The target is a CheW-like domain-containing protein from Bdellovibrionales, and the sequence used here may be just one domain of it. The binding site spans strand residues, a short helical patch and neighboring loops.

Target sequence: MFHEGRLKVHSEDNNTPAPAESKVSSIAERYLEIALGSEKYALPLLRVREVIAPPKVTEVPGTPAYYVGMMNLRGQVLSVIDLRKRLNITPKQEGQEAVVILEFDDVSIGAFVDSVNKVLSFSGSEVSAPPPNLNKTSAHVVGIYQSEENLVSILALEKLLDLPKIASHAA

Starting 71-residue minibinder: MDYEVEIIDEDEDTLIVGNKNPDGTPERFIVIRRFKEDGDEIYKQVKKAVKEAKNFDEFVELMEKLKEENQ

Structure prediction before any mutation:
Amino acid sequence: MFHEGRLKVHSEDNNTPAPAESKVSSIAERYLEIALGSEKYALPLLRVREVIAPPKVTEVPGTPAYYVGMMNLRGQVLSVIDLRKRLNITPKQEGQEAVVILEFDDVSIGAFVDSVNKVLSFSGSEVSAPPPNLNKTSAHVVGIYQSEENLVSILALEKLLDLPKIASHAA
Amino acid sequence: MDYEVEIIDEDEDTLIVGNKNPDGTPERFIVIRRFKEDGDEIYKQVKKAVKEAKNFDEFVELMEKLKEENQ
């Protein structure tokens, strides 16, 4: 079993195909844990640009109730929404309310949350399917993660947010 | 309250810089991503700015200057 270089490396085996690899991954991914009401949610960290204190927001008539208005962030005009209202959750008045700046390919949006808690790291193998018919918010949840003592719902941001409509109010 | 800027979290391709509330939860922060073609230089520049900035607003100003210098 000797080899002198690394000309032949082994692996293994071809084997057989591994079981279907589905969308479950063993690679840990990062999330921002937030609170909406008394519940915990996770946002993909890849979509988080920045967290700020609640800014001045200019209301825009004729927009959905969850649309808070527009803000100016260092010269950039952004739409701001309220995730509690988008998910029909009563805001909690006792936290350090914050705005999470979310970034998608060519648009950024601010989102009010009741608090920003911490960064989580977990893999798809640690995620359970969302409960069926739990409430209307389950349509916007892609999975559940058991953190220490809490269940954390992972939000489907692109589906939850109608980006073209939200961005058009800031144009 | 202008708390000092610190590195809140770091991994191979993500650096989170901001400040914390007295209870240790994050108050304000910015997420800085390093792509593999950037090497270590971007992290060195950001960490230097963390040491120089007196608060988060100044850190943001330093980051804006870095973007201009690296264009």

All structures here are models, and computation, not experiment, decides whether an edit helps, hurts or leaves binding alone.

At the start, the binder's third strand pairs with the target, F29 and V31 making backbone hydrogen bonds to target V51 and R49. Binder D9 and D11 form salt bridges with target R30, while binder I16 rests on target L45. Each mutant is built from, and compared with, the best design so far, called the current lead. Edits always refer to binder residues.

P26->F + R33->Y is predicted to weaken binding. In its loop, F26 keeps proline's contact with target V116, adds a backbone hydrogen bond to it and reaches L32 and K118. On the third strand, however, arginine hydrogen-bonded to the backbone of target L45, L46 and V48, whereas tyrosine keeps only the L45 bond and leans on I27. That loss may outweigh the loop's gain.

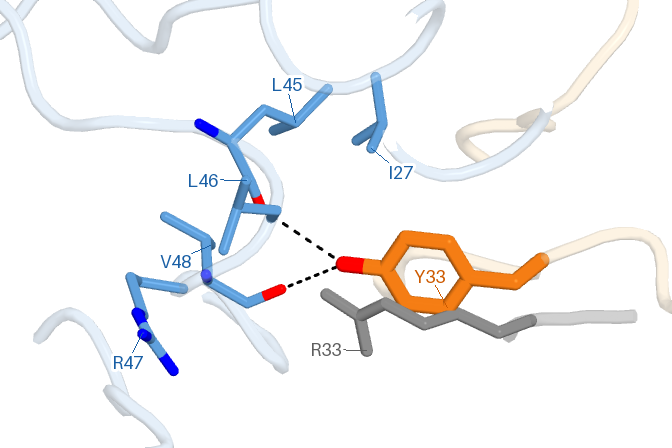
R33->Y near target I27, L45, L46 and V48, with the old side chain gray, the new one orange and target residues blue. In every panel, a dashed line is a polar contact in that particular model; only those that persist from model to model count as bonds in the text.

With D38->N + Q45->R, computed binding is essentially unchanged, and the current lead stays. Neither the loop position nor the helix position touches the target steadily, before or after, which probably explains why their charge matters little.

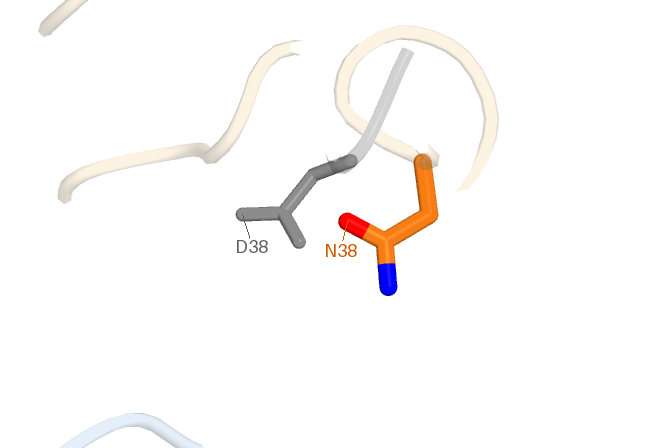
D38->N, with no target residue close enough to draw.

I30->G + F56->W is predicted to destabilize the complex severely. I30 only grazed target R49 and E50, helical F56 made no steady contact, and the mutant cannot be placed reliably. Flexible glycine may loosen the pairing strand, or tryptophan may crowd the binder's fold.

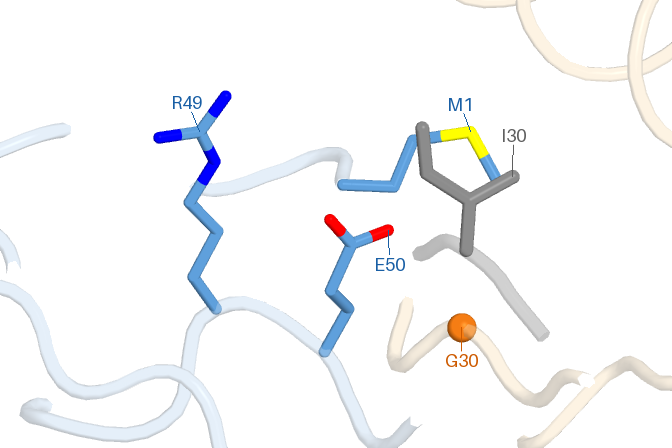
I30->G beside target M1, R49 and E50.

For I16->F + F29->I, computed binding goes down sharply. F16, on the second strand, keeps target L45 and adds R30. I29 retains its backbone bond and packing with target V51 but loses L32. The binder shifts, bringing its R28 close to target R74, and these positive charges may repel.

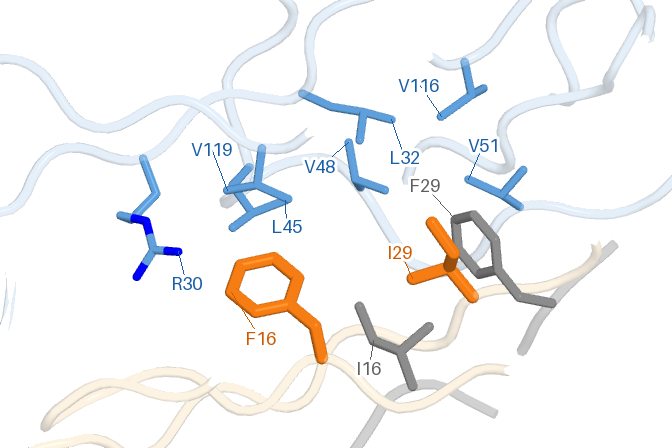
F29->I and I16->F amid target R30, L32, L45 and V51.

P26->T + F29->K is predicted to weaken binding. T26 gives up target V116, while K29 abandons L32 and V51 for a salt bridge with D106 as the binder docks differently. A charge probably suits the original hydrophobic patch poorly.

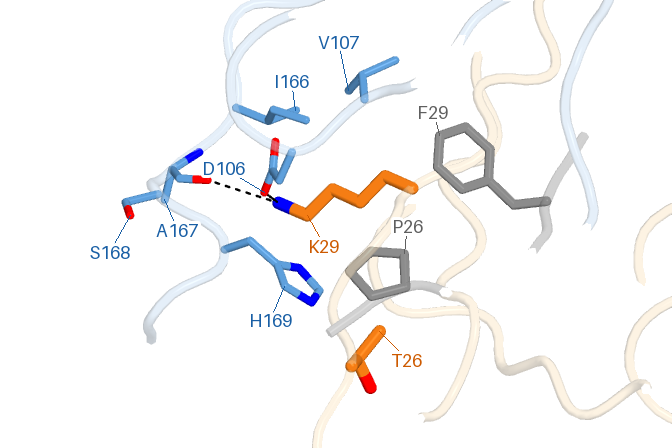
F29->K and P26->T near target D106 and V107, with the old binder laid onto the new pose.

Computed binding falls steeply with D11->A + R28->P + I30->Q, and no dependable binding mode emerges. Alanine cannot keep the salt bridge to target R30, and the other two positions touched the target only lightly. Proline is a plausible culprit because it lacks the backbone NH that strand pairing uses, but the edits cannot be separated.

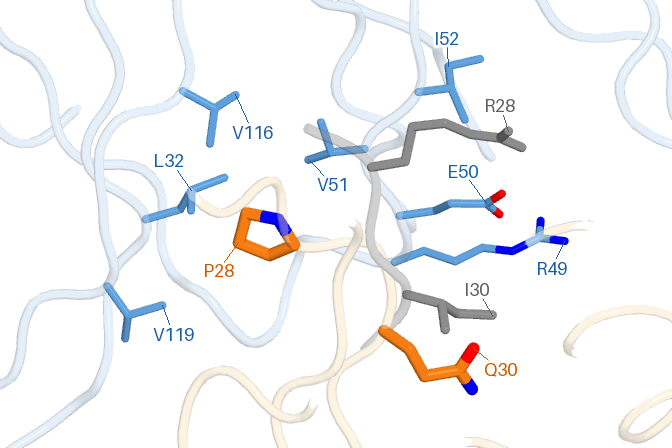
I30->Q and R28->P near target R49, E50, V51 and I52, with the mutant laid onto the earlier pose.

P26->A + F56->Y + E64->D is predicted to destabilize the complex. Y56 gains a hydrogen bond to target E50, and helix position 64 still just brushes target R74. But A26 loses target V116, and binder I16 slips off target L45. The new polar contact apparently does not repay the lost packing.

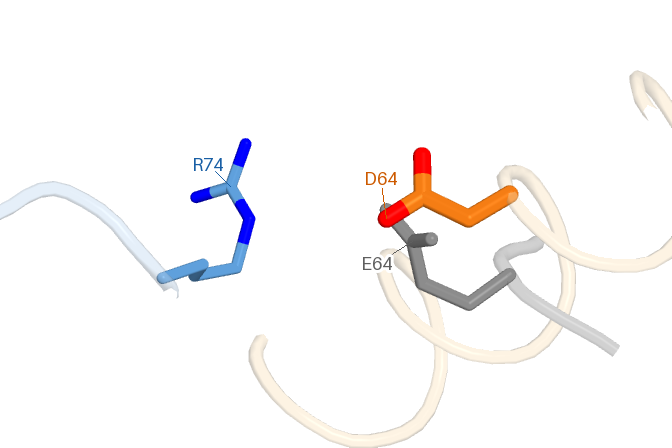
E64->D beside target R74.

F29->Y + R33->K is predicted to weaken binding greatly, leaving no trustworthy model of the complex. These edits look conservative, yet tyrosine may push a hydroxyl toward hydrophobic target L32 and V51, and lysine may not reproduce arginine's spread of backbone hydrogen bonds.

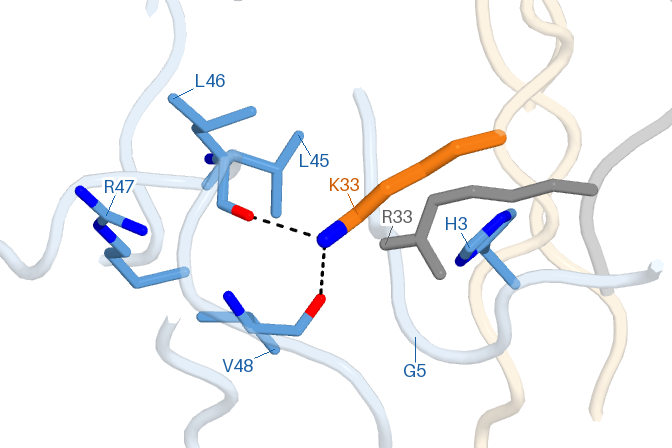
R33->K near target L45, L46, R47 and V48.

With D9->E + F29->W, computed binding drops a long way. Both longer side chains keep their old contacts and add target V119, while the binder shifts and its V60 leaves target R74. The contacts do not clearly explain so large a loss.

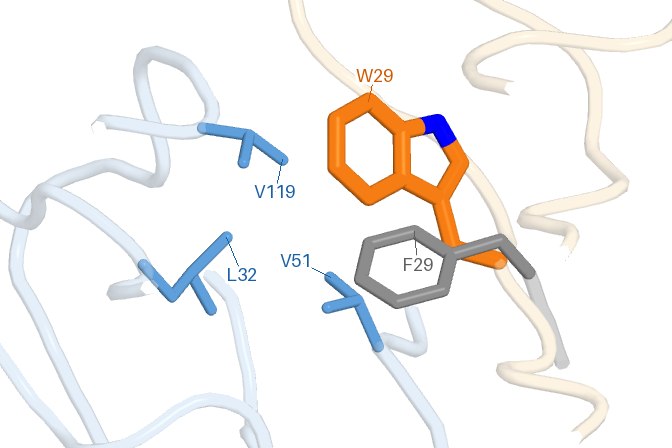
F29->W with target L32, V51 and V119, the old binder laid onto the new pose.

D11->A + T14->F + P26->F is predicted to strengthen binding, and this mutant becomes the current lead. A11 surrenders its salt bridge to target R30. Where threonine barely reached target L45, F14 on the second strand packs against S26, I27, R30 and L45. F26 extends proline's V116 contact along target N117, K118 and V119 and hydrogen-bonds to the V116 backbone.

As the binder shifts, its D13 engages target S26 and the I27 backbone, while its R33 loses its bonds to target L45 and V48. The two rings plausibly bury enough surface to pay for these losses. P26->F also appeared in a mutant predicted to be weaker, so its companions matter.

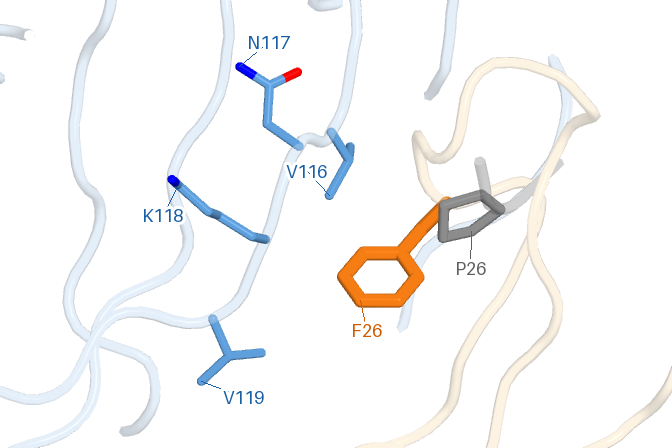
P26->F alongside target V116, N117, K118 and V119.

N21->F + F26->M + E27->D is predicted to destabilize the complex considerably. F21 loses asparagine's contact with target Q96, and D27 stays peripheral. M26 holds only target K118, without the backbone bond to V116, suggesting that a flexible chain seats this loop less well than a ring.

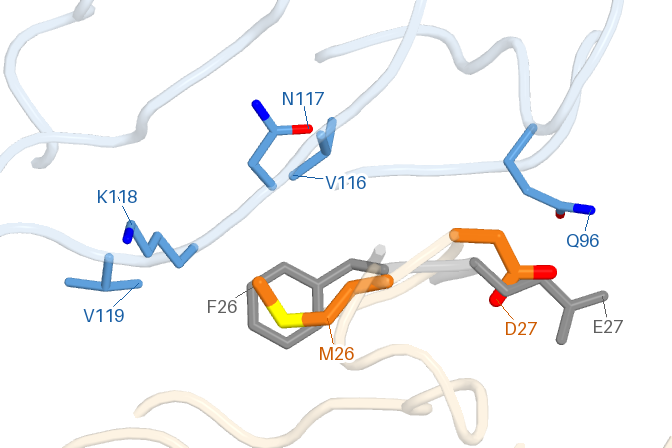
F26->M and E27->D near target Q96, V116 and K118.

Computed binding goes down for F26->W + F35->N. W26 keeps most of phenylalanine's contacts but loses target N117, and loop position 35 remains off the interface. The larger ring may fit less neatly, though an indirect effect of N35 is possible.

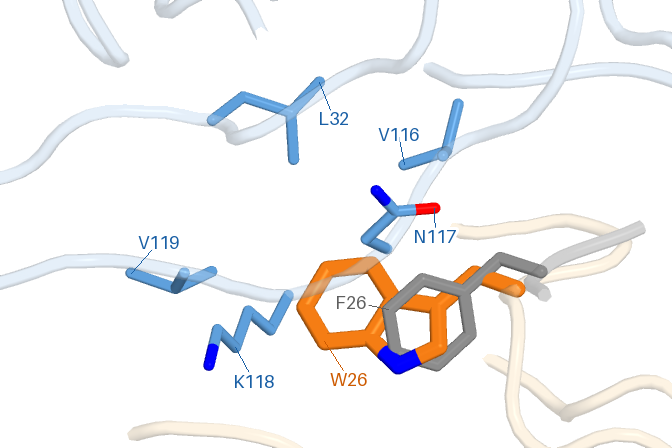
F26->W near target L32, V116, N117, K118 and V119.

F14->Y + N70->M is predicted to weaken binding substantially. Y14 leaves target S26, I27, R30 and L45 for L46, and binder D13 loses its hold too. Since helix position 70 makes no steady contact either way, the likelier cause is a hydroxyl that phenylalanine's niche cannot accommodate.

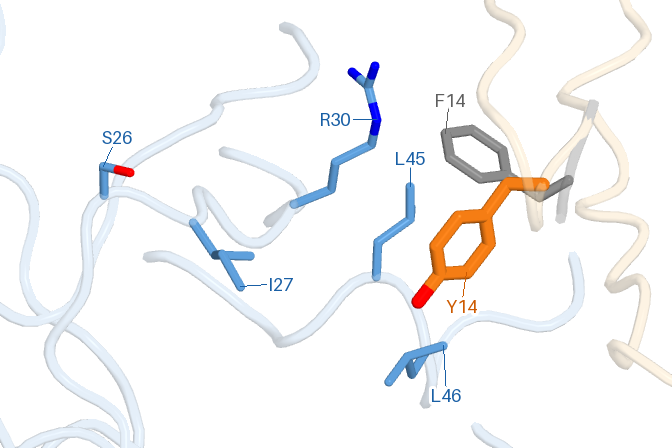
F14->Y among target S26, I27, R30, L45 and L46.

D9->N + E10->P + Q45->H lowers computed binding. Neutral N9 loses the first strand's remaining salt bridge to target R30, and P10, which no longer grazes that arginine, may distort the strand. Position 45 stays away from the target.

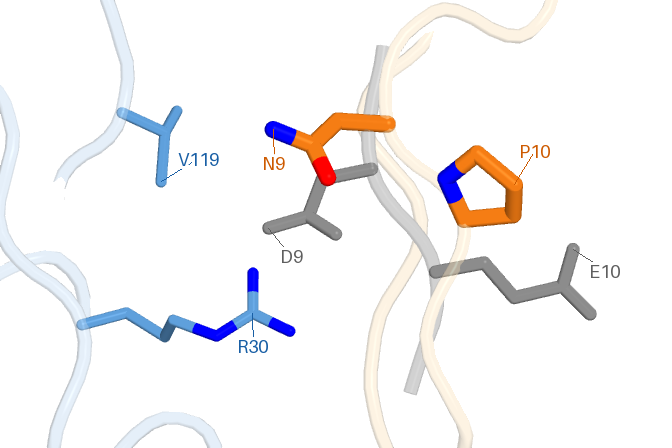
D9->N and E10->P near target R30 and V119.

I30->Q + F35->K is predicted to stabilize the complex, and both edits pass into the current lead. Position 30 trades packing on target F2 for E50, a polar neighbor that may suit glutamine, and binder V60 regains target R74. K35 makes no steady contact, though it could help indirectly. Evidently I30->Q, seen earlier together with R28->P, is not harmful in every setting.

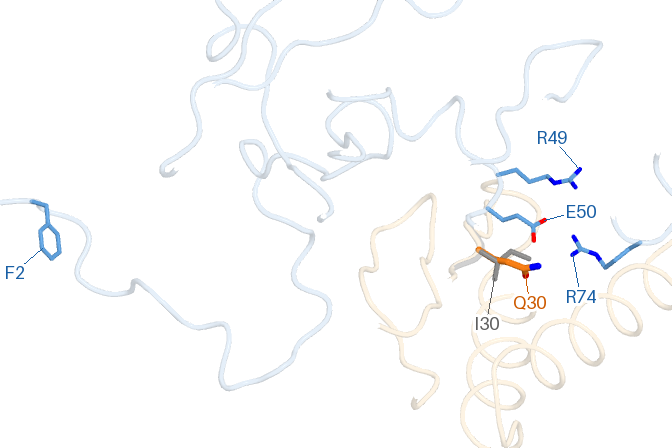
I30->Q near target F2, R49, E50 and R74.

T25->H + F29->A + E64->D leaves computed binding about level and is not carried forward. In the loop, H25 keeps target S115 and adds V116 and a hydrogen bond to N117. A29 loses target L32 and V48 but keeps its backbone bond to V51, while binder F26 picks up L32. The shorter D64 loses glutamate's salt bridge to target R74. Gains may be offsetting losses, and the ring at position 29 is dispensable in this combination.

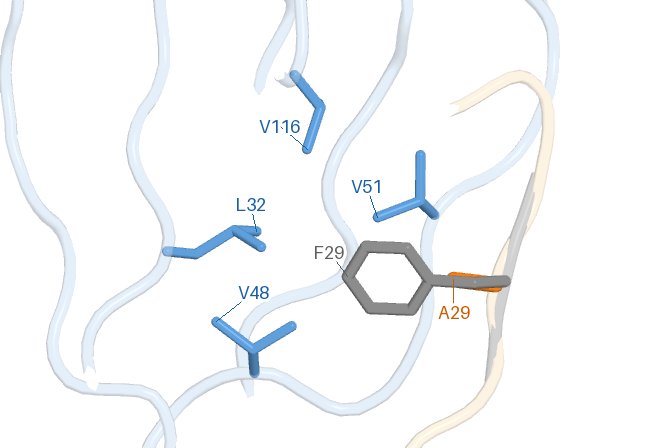
F29->A facing target L32, V48, V51 and V116.

D13->E + F26->L + E27->F is predicted to weaken binding. E13 keeps its hydrogen bond to target I27 but no longer packs on it, and L26 retains target V116 and K118 but loses N117. The new contact between F27 and target Q96 seems too little compensation.

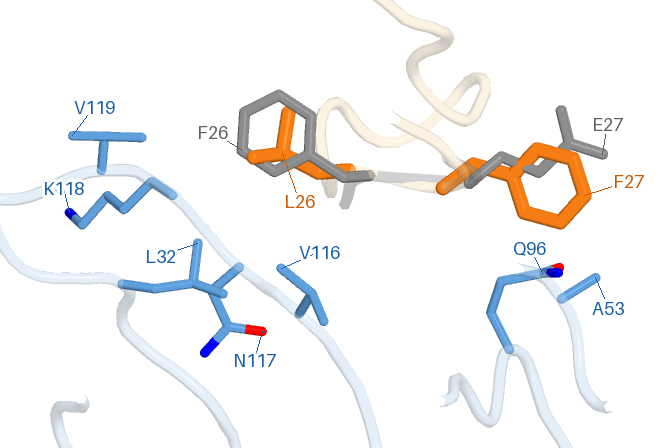
F26->L and E27->F near target Q96, V116, N117 and K118.

Computed binding plunges with D9->N + E12->L, and the model no longer settles on a convincing placement. Loop residue E12 only skimmed target V24 and S25. Both mutants containing N9 score below their leads, which points to the salt bridge with target R30, although neither isolates it.

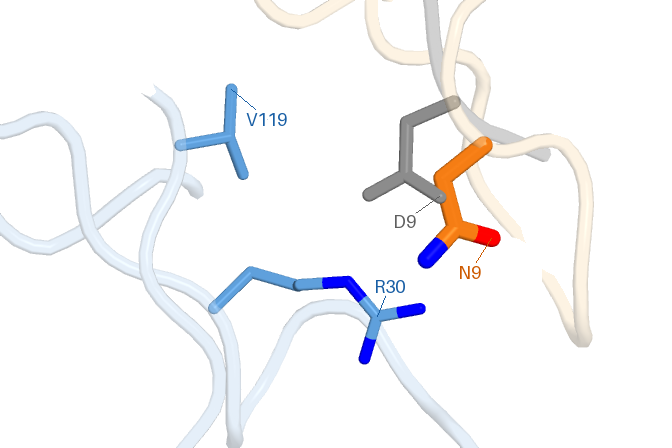
D9->N near target R30 and V119, with the mutant laid onto the earlier pose.

The best design overall carries D11->A + T14->F + P26->F + I30->Q + F35->K and is predicted to bind far more strongly than the start.

Final sequence: MDYEVEIIDEAEDFLIVGNKNPDGTFERFQVIRRKKEDGDEIYKQVKKAVKEAKNFDEFVELMEKLKEENQ

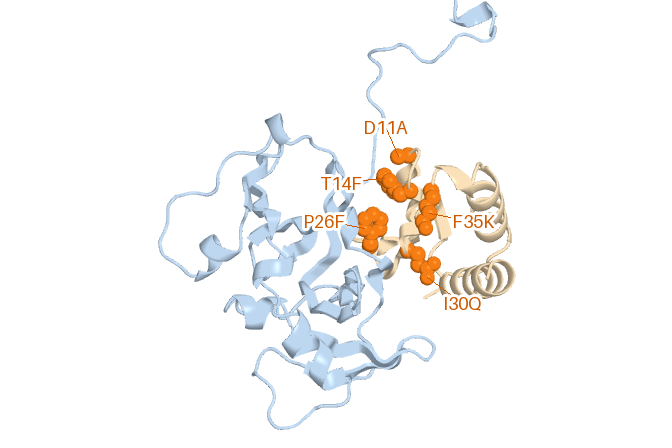
The final complex, with the target pale blue, the binder pale orange and side chains that differ from the start as orange spheres.

Against this target, the predictions favor an intact binder strand whose positions 29 and 31 pair with the backbone of target V51 and R49. They favor phenylalanine at binder position 14, against target I27, R30 and L45, and at 26, along target V116 to K118. Position 29 does well with phenylalanine and can tolerate alanine alongside other edits. Among polar contacts, they favor aspartate at 9 for target R30, aspartate at 13 for the target I27 backbone and glutamine at 30 beside target E50.

The predictions argue against proline or glycine within the strands, tyrosine at 14, losing the charge at 9, and lysine, isoleucine or larger rings at 29. Because every mutant combined edits, these preferences remain inferences.